# Reading the interface of a SicP minibinder

The starting design is a 70-residue minibinder that lays its fourth strand alongside a strand of its target, the chaperone SicP from Enterobacteriaceae. Its other strands face nearby helices and a loop of the target, while its tail reaches across the target's sheet.

Target sequence: MYQHERIISEAGKILGLPLDFDEEGQCALQFDENLFVSFQIWKNDTWLLTGLLLDTLPSEPDNAFWKKIMVLNSELAMENAGNLVYSENDNALLLIDTVTDLSNAYAIVAHLENFVNRQESLIQVLQ

Starting design: RLDELENVARVEIAHVVYDDDGRPAVEYFRFVDADDRVIGAAIRRPETGRPREIRLVLRDPDAPRLLARR

A model of the two together, with the target as the first chain:
């Protein structure tokens, strides 16, 4: 059984921040001015990484917009780098990925940094 | 926006990852205010030179939550 609180605290020691999960199992971070990311406890051995790509979709997105999303998803699938997903409740586009190696805080931090880099690149492409 | 980071009194090294040649590959810094509270962090890669700043987001009902259900 993984001790999620100890593991996120160890990742925080590397990053220099006092990280913990809130009562809903989420740890939310902001990178730079506009890169919002969270860890979420999902399963006993897995955290979900979620990153905001678009906080509101354009009004009446056209067919070209959705084709672009599907093409980007195809590229992500080939790299095993997560998925673009639409959140209907928030009318938002998100990047999601899973963190399955919870035994190594350095690996968690590296995964987070790679995820944020990809999030930033996707935001630029979606502009 | 980043009002808390305007109150930085000092910057401390939190951790350094070294490359195979023994040179810093990644540097992690924490930002500390005059009351010794950690209010942010930064990641710096000397080869690229572009730092990232990090701060904690307080509980925000608008934060992305794909798994939230109600």
């Amino acid at each position: 059984m993984y001790q999620h609180e100890r593991i996120i605290s160890e990742a925080g020691k590397i990053l220099g921040l006092p990280l913990d999960f809130d009562e809903e199992g989420q740890c939310a971070l902001q990178f730079d001015e506009n890169l919002f990311v969270s860890f979420q406890i999902w399963k006993n051995d897995t955290w979900l990484l979620t990153g905001l790509l678009l906080d509101t979709l354009p009004s009446e997105p056209d067919n070209a917009f959705w084709k672009k999303i599907m093409v980007l998803n195809s590229e992500l699938a080939m790299e095993n780098a997560g998925n673009l997903v639409y959140s209907e409740n928030d009318n938002a586009l998100l990047l999601i990925d899973t963190v399955t190696d919870l035994s190594n805080a350095y690996a968690i931090v590296a995964h987070l940094e790679n995820f944020v880099n990809r999030q930033e690149s996707l935001i630029q492409v979606l502009q | 926006r980043l009002d808390e980071l305007e109150n930085v009194a000092r910057v401390e090294i939190a951790h350094v990852v070294y490359d195979d040649d023994g040179r810093p590959a990644v540097e992690y810094f924490r930002f500390v205010d005059a009351d010794d509270r950690v209010i942010g962090a930064a990641i710096r890669r000397p080869e690229t030179g572009r730092p990232r700043e990090i701060r904690l987001v307080l509980r925000d009902p608008d934060a992305p939550r794909l798994l939230a259900r109600r």

All structures and binding outcomes here are computed, not measured. Each trial makes one or more mutations in the parent, meaning the best binder so far, and is compared with it. Residues belong to the binder unless marked as the target's.

## 1. I43R

Would I43R be likely to loosen the binder's hold on SicP? Yes, the predicted hold is far weaker, and the parent stays. I43, on the third strand, rests against target L15 and E113; with arginine there, the binder has no reliable placement. Although arginine could in principle pair with the glutamate, a compact nonpolar side chain probably suits the space beside the leucine better.

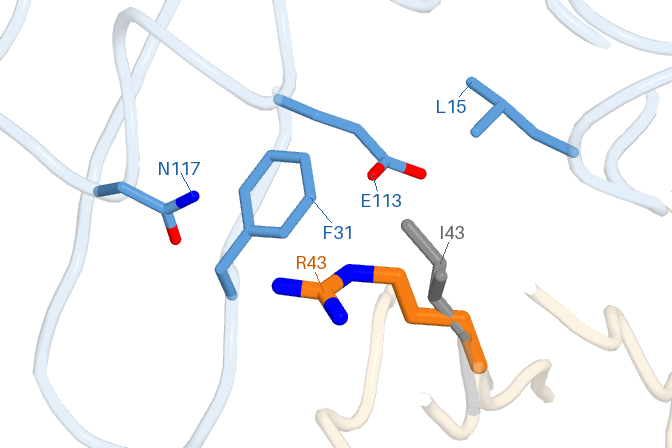
I43R near target L15, F31, E113 and N117, with the old side chain gray, the new one orange and target residues blue. Dashes in these pictures mark polar contacts in a single prediction; some don't hold up in repeat predictions, and the text doesn't count them.

## 2. G40W and L56R

What do G40W and L56R together do to complex formation? They are predicted to favour it, and this variant becomes the parent. On the fourth strand, L56 touches target P18, whereas R56 lies along target L17 and L19, hydrogen-bonds to the backbone of target P18 and forms a salt bridge with target D20. Arginine's nonpolar stem and charged tip seem suited to this mixed loop.

On the third strand, W40 only grazes the target, as glycine does, and H15, A41 and I43 each give up some contact. Neither mutation can be credited alone.

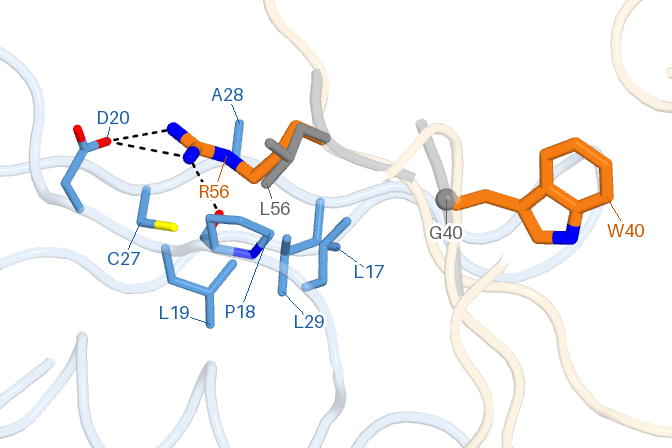
L56R and G40W, with target L17, P18, L19 and D20.

## 3. Y28V and W40F

If the parent acquires Y28V and W40F, which way does binding move? Steeply downward, by prediction, so both are dropped. Y28, on the second strand, sits against target I14, L15, V109 and E113 and hydrogen-bonds to that glutamate, while W40 merely brushes target L17. The variant cannot be placed with confidence. Losing tyrosine's ring and hydroxyl is a plausible cause, though the trial does not separate the mutations.

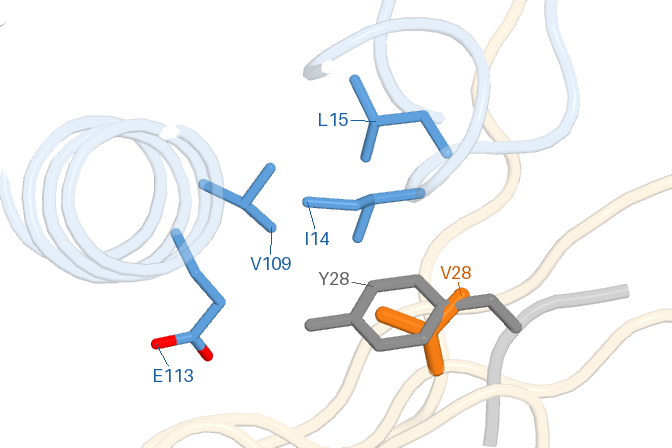
Y28V beside target I14, L15, V109 and E113.

## 4. I54V

Is I54V likely to compromise the grip on the target? No, the modelled grip is about the same, and the parent keeps isoleucine. On the fourth strand, I54 meets target L17 and F31. Valine meets these as well as target L15 and L29, so this hydrophobic patch appears to accept a smaller branched side chain. Touching more residues need not improve a design.

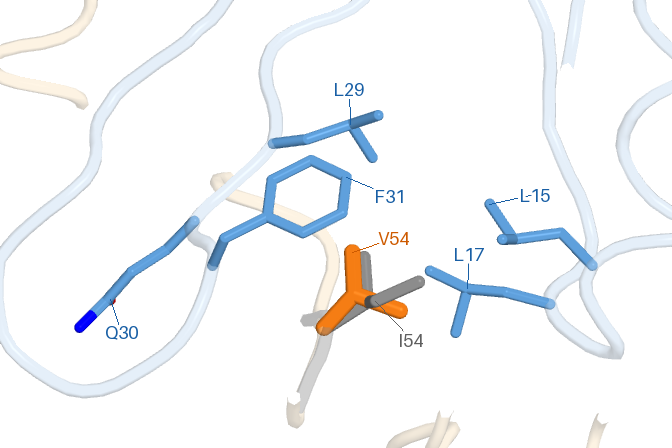
I54V among target L15, L17, L29 and F31.

## 5. R56F and L66F

How does complex formation respond to R56F with L66F? It is predicted to be essentially unaffected, and neither is kept. F56 gives up arginine's salt bridge and hydrogen bond but covers target L17, P18, L19 and L29. In the tail, L66 contacts target L48, L94 and I96, while F66 contacts target F36, T50, L52, D90 and L94. Added nonpolar contact may offset the lost polar bonds.

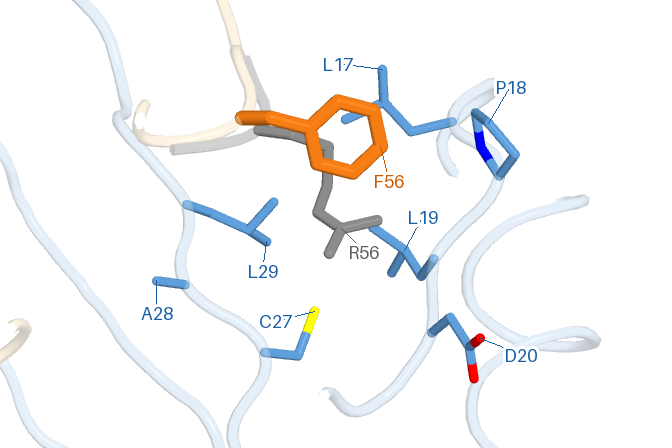
R56F with target L17, P18, L19, D20 and L29.

## 6. H15E

Suppose the parent takes on H15E: where does binding go? Probably nowhere; the prediction is flat, and histidine stays. On the first strand, both side chains lean on target I14 and Y106. Glutamate adds a hydrogen bond to that tyrosine, and V17 comes against it too, without a clear net benefit.

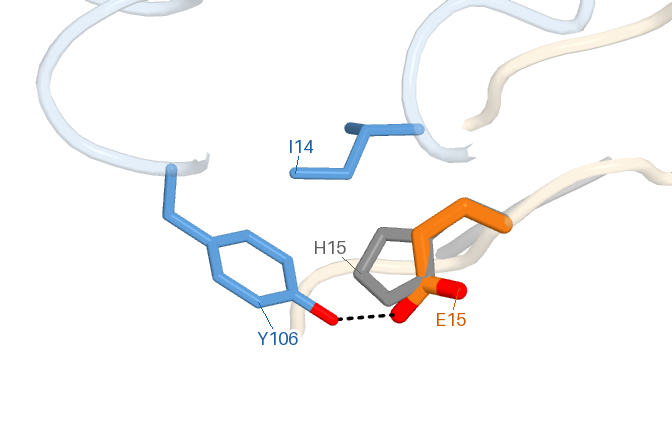
H15E next to target I14 and Y106.

## 7. A14L

Would A14L weaken the binder's hold? Yes, the computed hold is much weaker, so alanine remains. Either residue at this first-strand position only skims target K13 through G16. Elsewhere, H15, Y28 and R30 lose packing against target Y106, E113 and G16 respectively, while A41 and I43 gain some. The bulkier side chain may shift how the sheet sits, but its own contacts do not explain so large a drop.

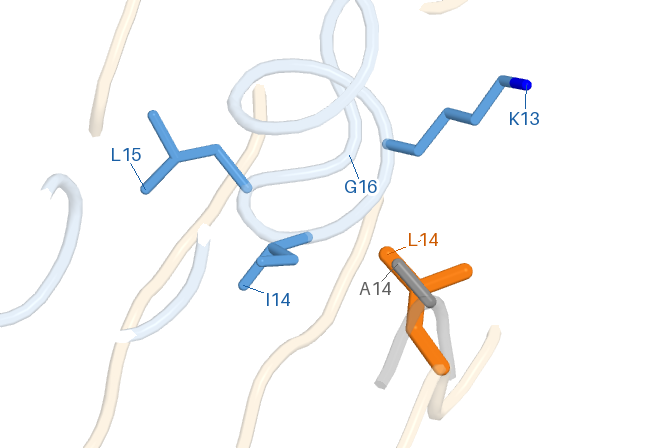
A14L alongside target K13, I14, L15 and G16.

## 8. R52F

What should R52F do to complex formation? It is predicted to disfavour it strongly, and the parent stands. R52, on the fourth strand, lies against target F31, D32 and V116, forms salt bridges with target D32 and E120, and hydrogen-bonds to target N117. The variant finds no dependable binding arrangement. Phenylalanine offers nonpolar surface, but presumably cannot replace arginine's bonds to this acidic site.

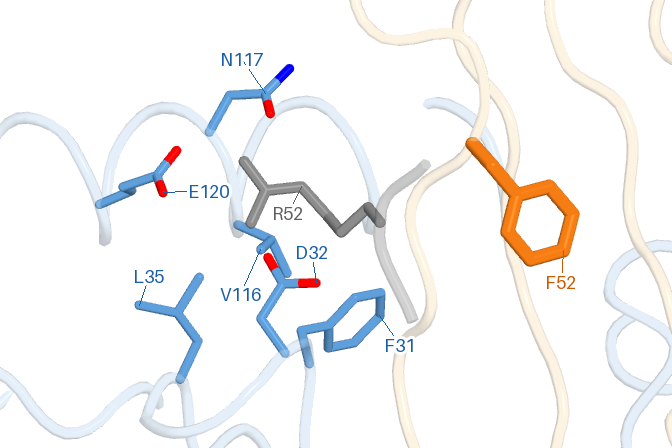
R52F, with the variant laid onto the earlier design's pose, near target F31, D32, V116, N117 and E120.

## 9. R55Y and R65S

With R55Y and R65S added, in which direction does binding move? Far downward in the prediction, so neither carries forward. R55 pairs its backbone with that of target Q30, and R65, in the tail, makes a salt bridge to target E24 and a hydrogen bond to target Q26. The variant's position on SicP is uncertain. Removing positive charge near an acidic surface may matter, but either mutation could be responsible.

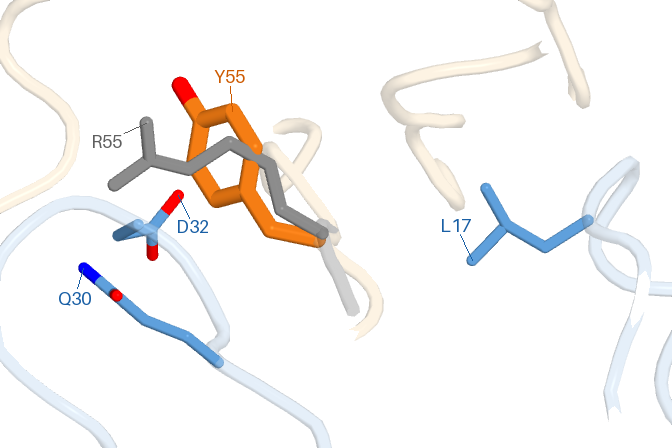
R55Y with target L17, Q30 and D32.

## 10. R55E

Is R55E likely to undermine the hold on SicP? Yes, the predicted loss is large, and arginine is retained. The backbone hydrogen bond to target Q30 survives, but nearby E53 now sits close to the like-charged target E33. Repulsion is a reasonable inference: the mutation makes the fourth strand more negative beside an acidic target loop.

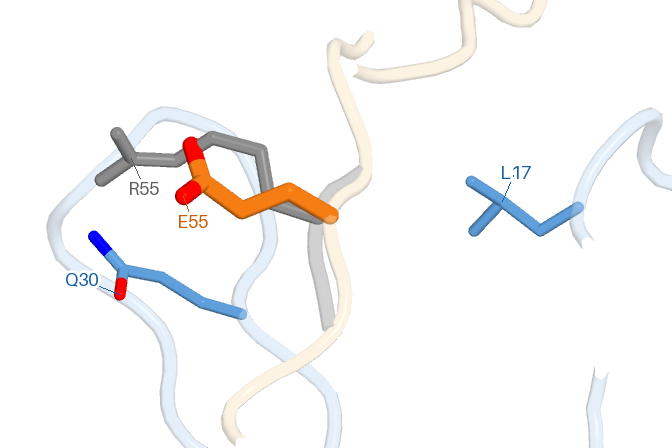
R55E near target L17 and Q30.

## 11. L58N

What effect does L58N have on complex formation? It is predicted to favour it, making this the new parent. L58, in the loop after the fourth strand, has no consistent contact with SicP. Asparagine hydrogen-bonds to target D22 and to the backbone of target Q26 and A28, and nestles against target C27 and A28. Its short amide can both donate and accept hydrogen bonds, which probably suits this polar strand edge.

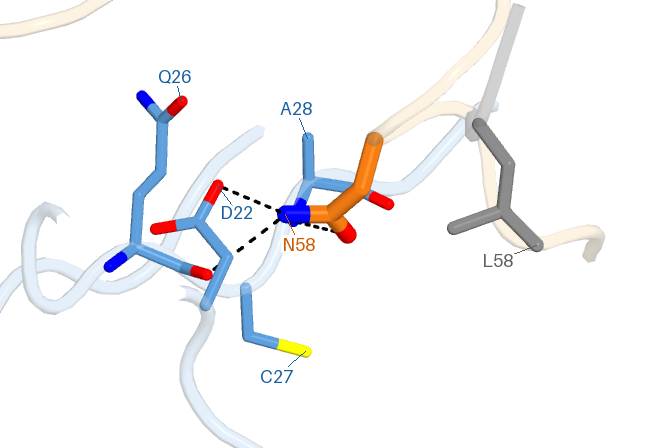
L58N beside target D22, Q26, C27 and A28.

## 12. R52W and V57T

If R52W and V57T enter the parent, where does binding head? Sharply down, as modelled, and both are set aside. W52 touches target F31, E113, V116 and N117 but lacks arginine's salt bridges and hydrogen bond. Just past the fourth strand, T57 keeps valine's backbone bond to target A28, while its packing moves from target A28 and L29 to target Q30. Lost charge pairing would fit the R52F result, although V57T may contribute.

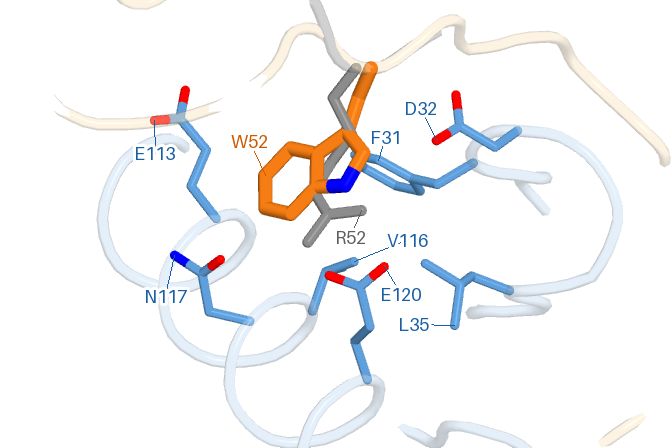
R52W among target F31, D32, E113, V116, N117 and E120.

## 13. R52Y and E53D

Would R52Y with E53D compromise the binder's grip? Yes, the expected grip is far poorer, leaving the parent in place. There, R52 bridges target D32 and E120, and E53 makes backbone hydrogen bonds with target D32. No trustworthy arrangement emerges for the variant. An aromatic ring again removes the charge at position 52, though the effect of shortening its neighbour cannot be separated out.

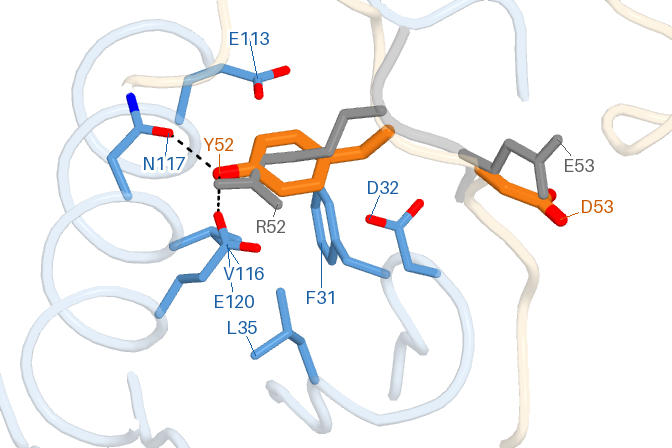
R52Y and E53D with target F31, D32, V116, N117 and E120.

## 14. A14Y and I54N

How do A14Y and I54N bear on complex formation? It is predicted to be heavily disfavoured, so both are discarded. In the parent, A14 lies just at the surface of target K13 through G16, and I54 tucks against target L17, L29 and F31. The variant's placement is too uncertain to read contacts from. Bulk at position 14, a polar amide in a hydrophobic patch, or both could account for this.

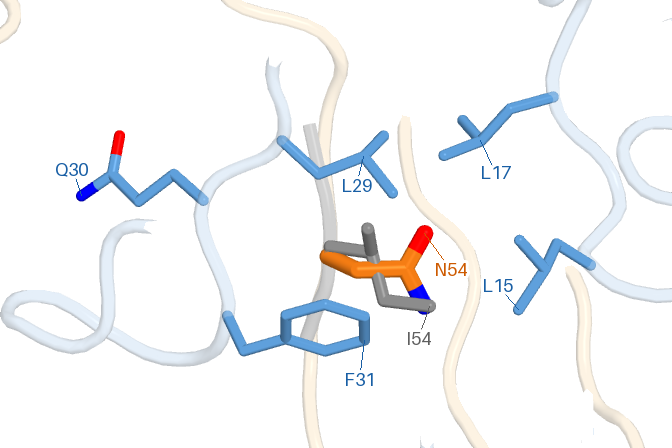
I54N among target L15, L17, L29 and F31.

## 15. W40G and E53I

Imagine the parent with W40G and E53I: which way does binding shift? Upward, by prediction, and this variant becomes the parent. Position 40 returns to glycine and still only grazes the target. I53 retains the backbone hydrogen bonds that glutamate makes with target D32, so the contacts do not explain the gain. Removing negative charge near target D32 and E33 may help, but neither mutation is tested alone.

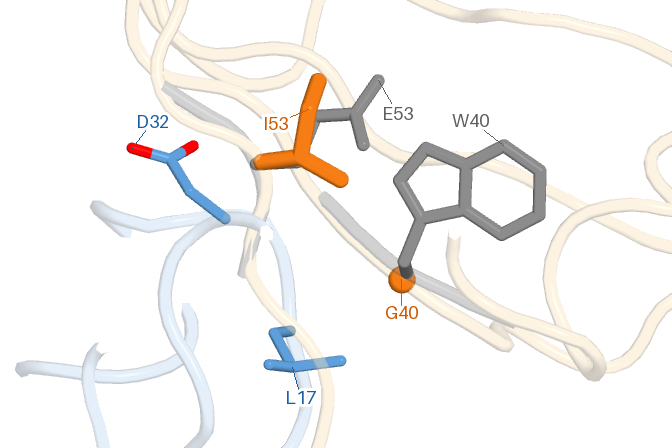
E53I and W40G with target L17 and D32.

## 16. R56L and V57I

Are R56L and V57I likely to loosen the hold? No, the computed hold stays about level, and the parent is retained. L56 touches target P18 and L29 but lacks arginine's polar bonds, while I57 extends valine's contacts to target Q30 and F36. N58 also trades its hydrogen bonds to target D22 and Q26 for bonds to target D20. These adjustments may compensate for one another.

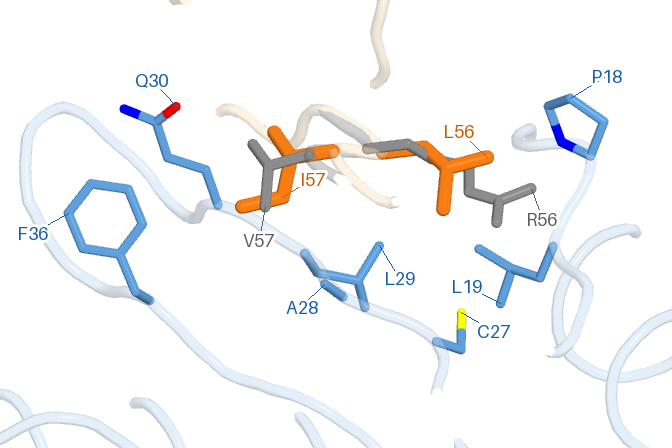
R56L and V57I near target P18, A28, L29, Q30 and F36.

## 17. Y28L and R69Y

What happens to complex formation with Y28L and R69Y? It is predicted to suffer greatly, and neither is adopted. Y28 spans target I14, L15 and V109 and bonds to target E113, whereas R69, in the tail, has only glancing contact with target W42 and N89. The variant settles into no convincing position. Leucine, like valine, lacks tyrosine's ring and hydroxyl, but a second mutation again clouds the cause.

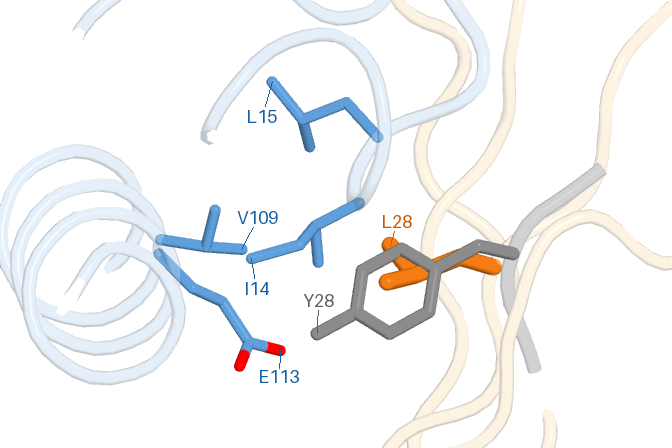
Y28L beside target I14, L15, V109 and E113.

## 18. I54L and R55K

Should the parent acquire I54L and R55K, where would binding move? It is predicted to stay roughly flat, so the parent is unchanged. L54 keeps contact with target L17 and F31 but not target L29. K55 preserves the backbone pairing and packing with target Q30, without arginine's additional hydrogen bond. Conserving hydrophobicity at one position and positive charge at the other seems sufficient.

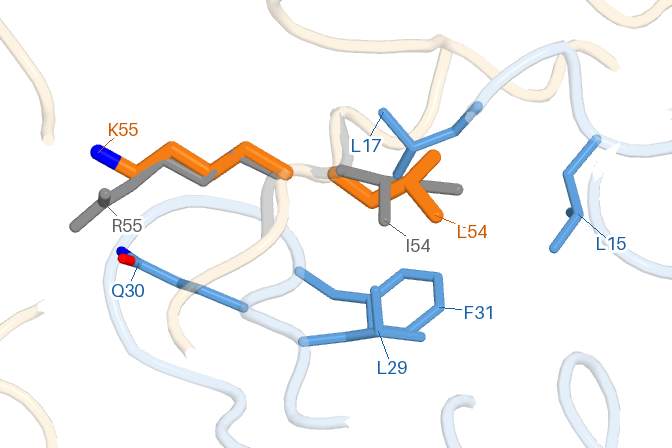
I54L and R55K with target L17, L29, Q30 and F31.

## The best design and what SicP wants

The best design comes from trial 15. It differs from the start by E53I, L56R and L58N and is predicted to bind far better, with a confidently modelled interface.

Final sequence: RLDELENVARVEIAHVVYDDDGRPAVEYFRFVDADDRVIGAAIRRPETGRPRIIRRVNRDPDAPRLLARR

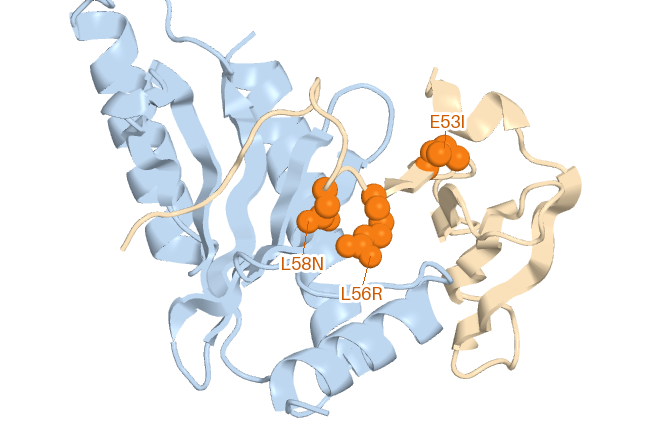
The whole final complex, with the target pale blue, the binder pale orange and side chains that differ from the start as orange spheres.

The predictions favour a binder whose backbone at positions 53, 55 and 57 pairs with target D32, Q30 and A28. Along this stretch, they favour arginine at 52 between target D32 and E120, a branched hydrophobic residue at 54 against target L17 and F31, and a positive residue at 55. Asparagine at 58, bonding to the target's strand edge, is the only gain traced to a single mutation. Isoleucine at 53 and arginine at 56 each arrive with another change, and position 56 also tolerates phenylalanine or leucine in the pairs tried.

On the neighbouring strands, the predictions favour keeping tyrosine at 28 and isoleucine at 43 against target L15 and E113, with a small residue at 14. They argue against bulk at 14, arginine at 43, aromatic residues at 52 and negative charge at 55. Aliphatic replacements at 28 and a polar residue at 54 also look risky, although that evidence comes only from paired mutations.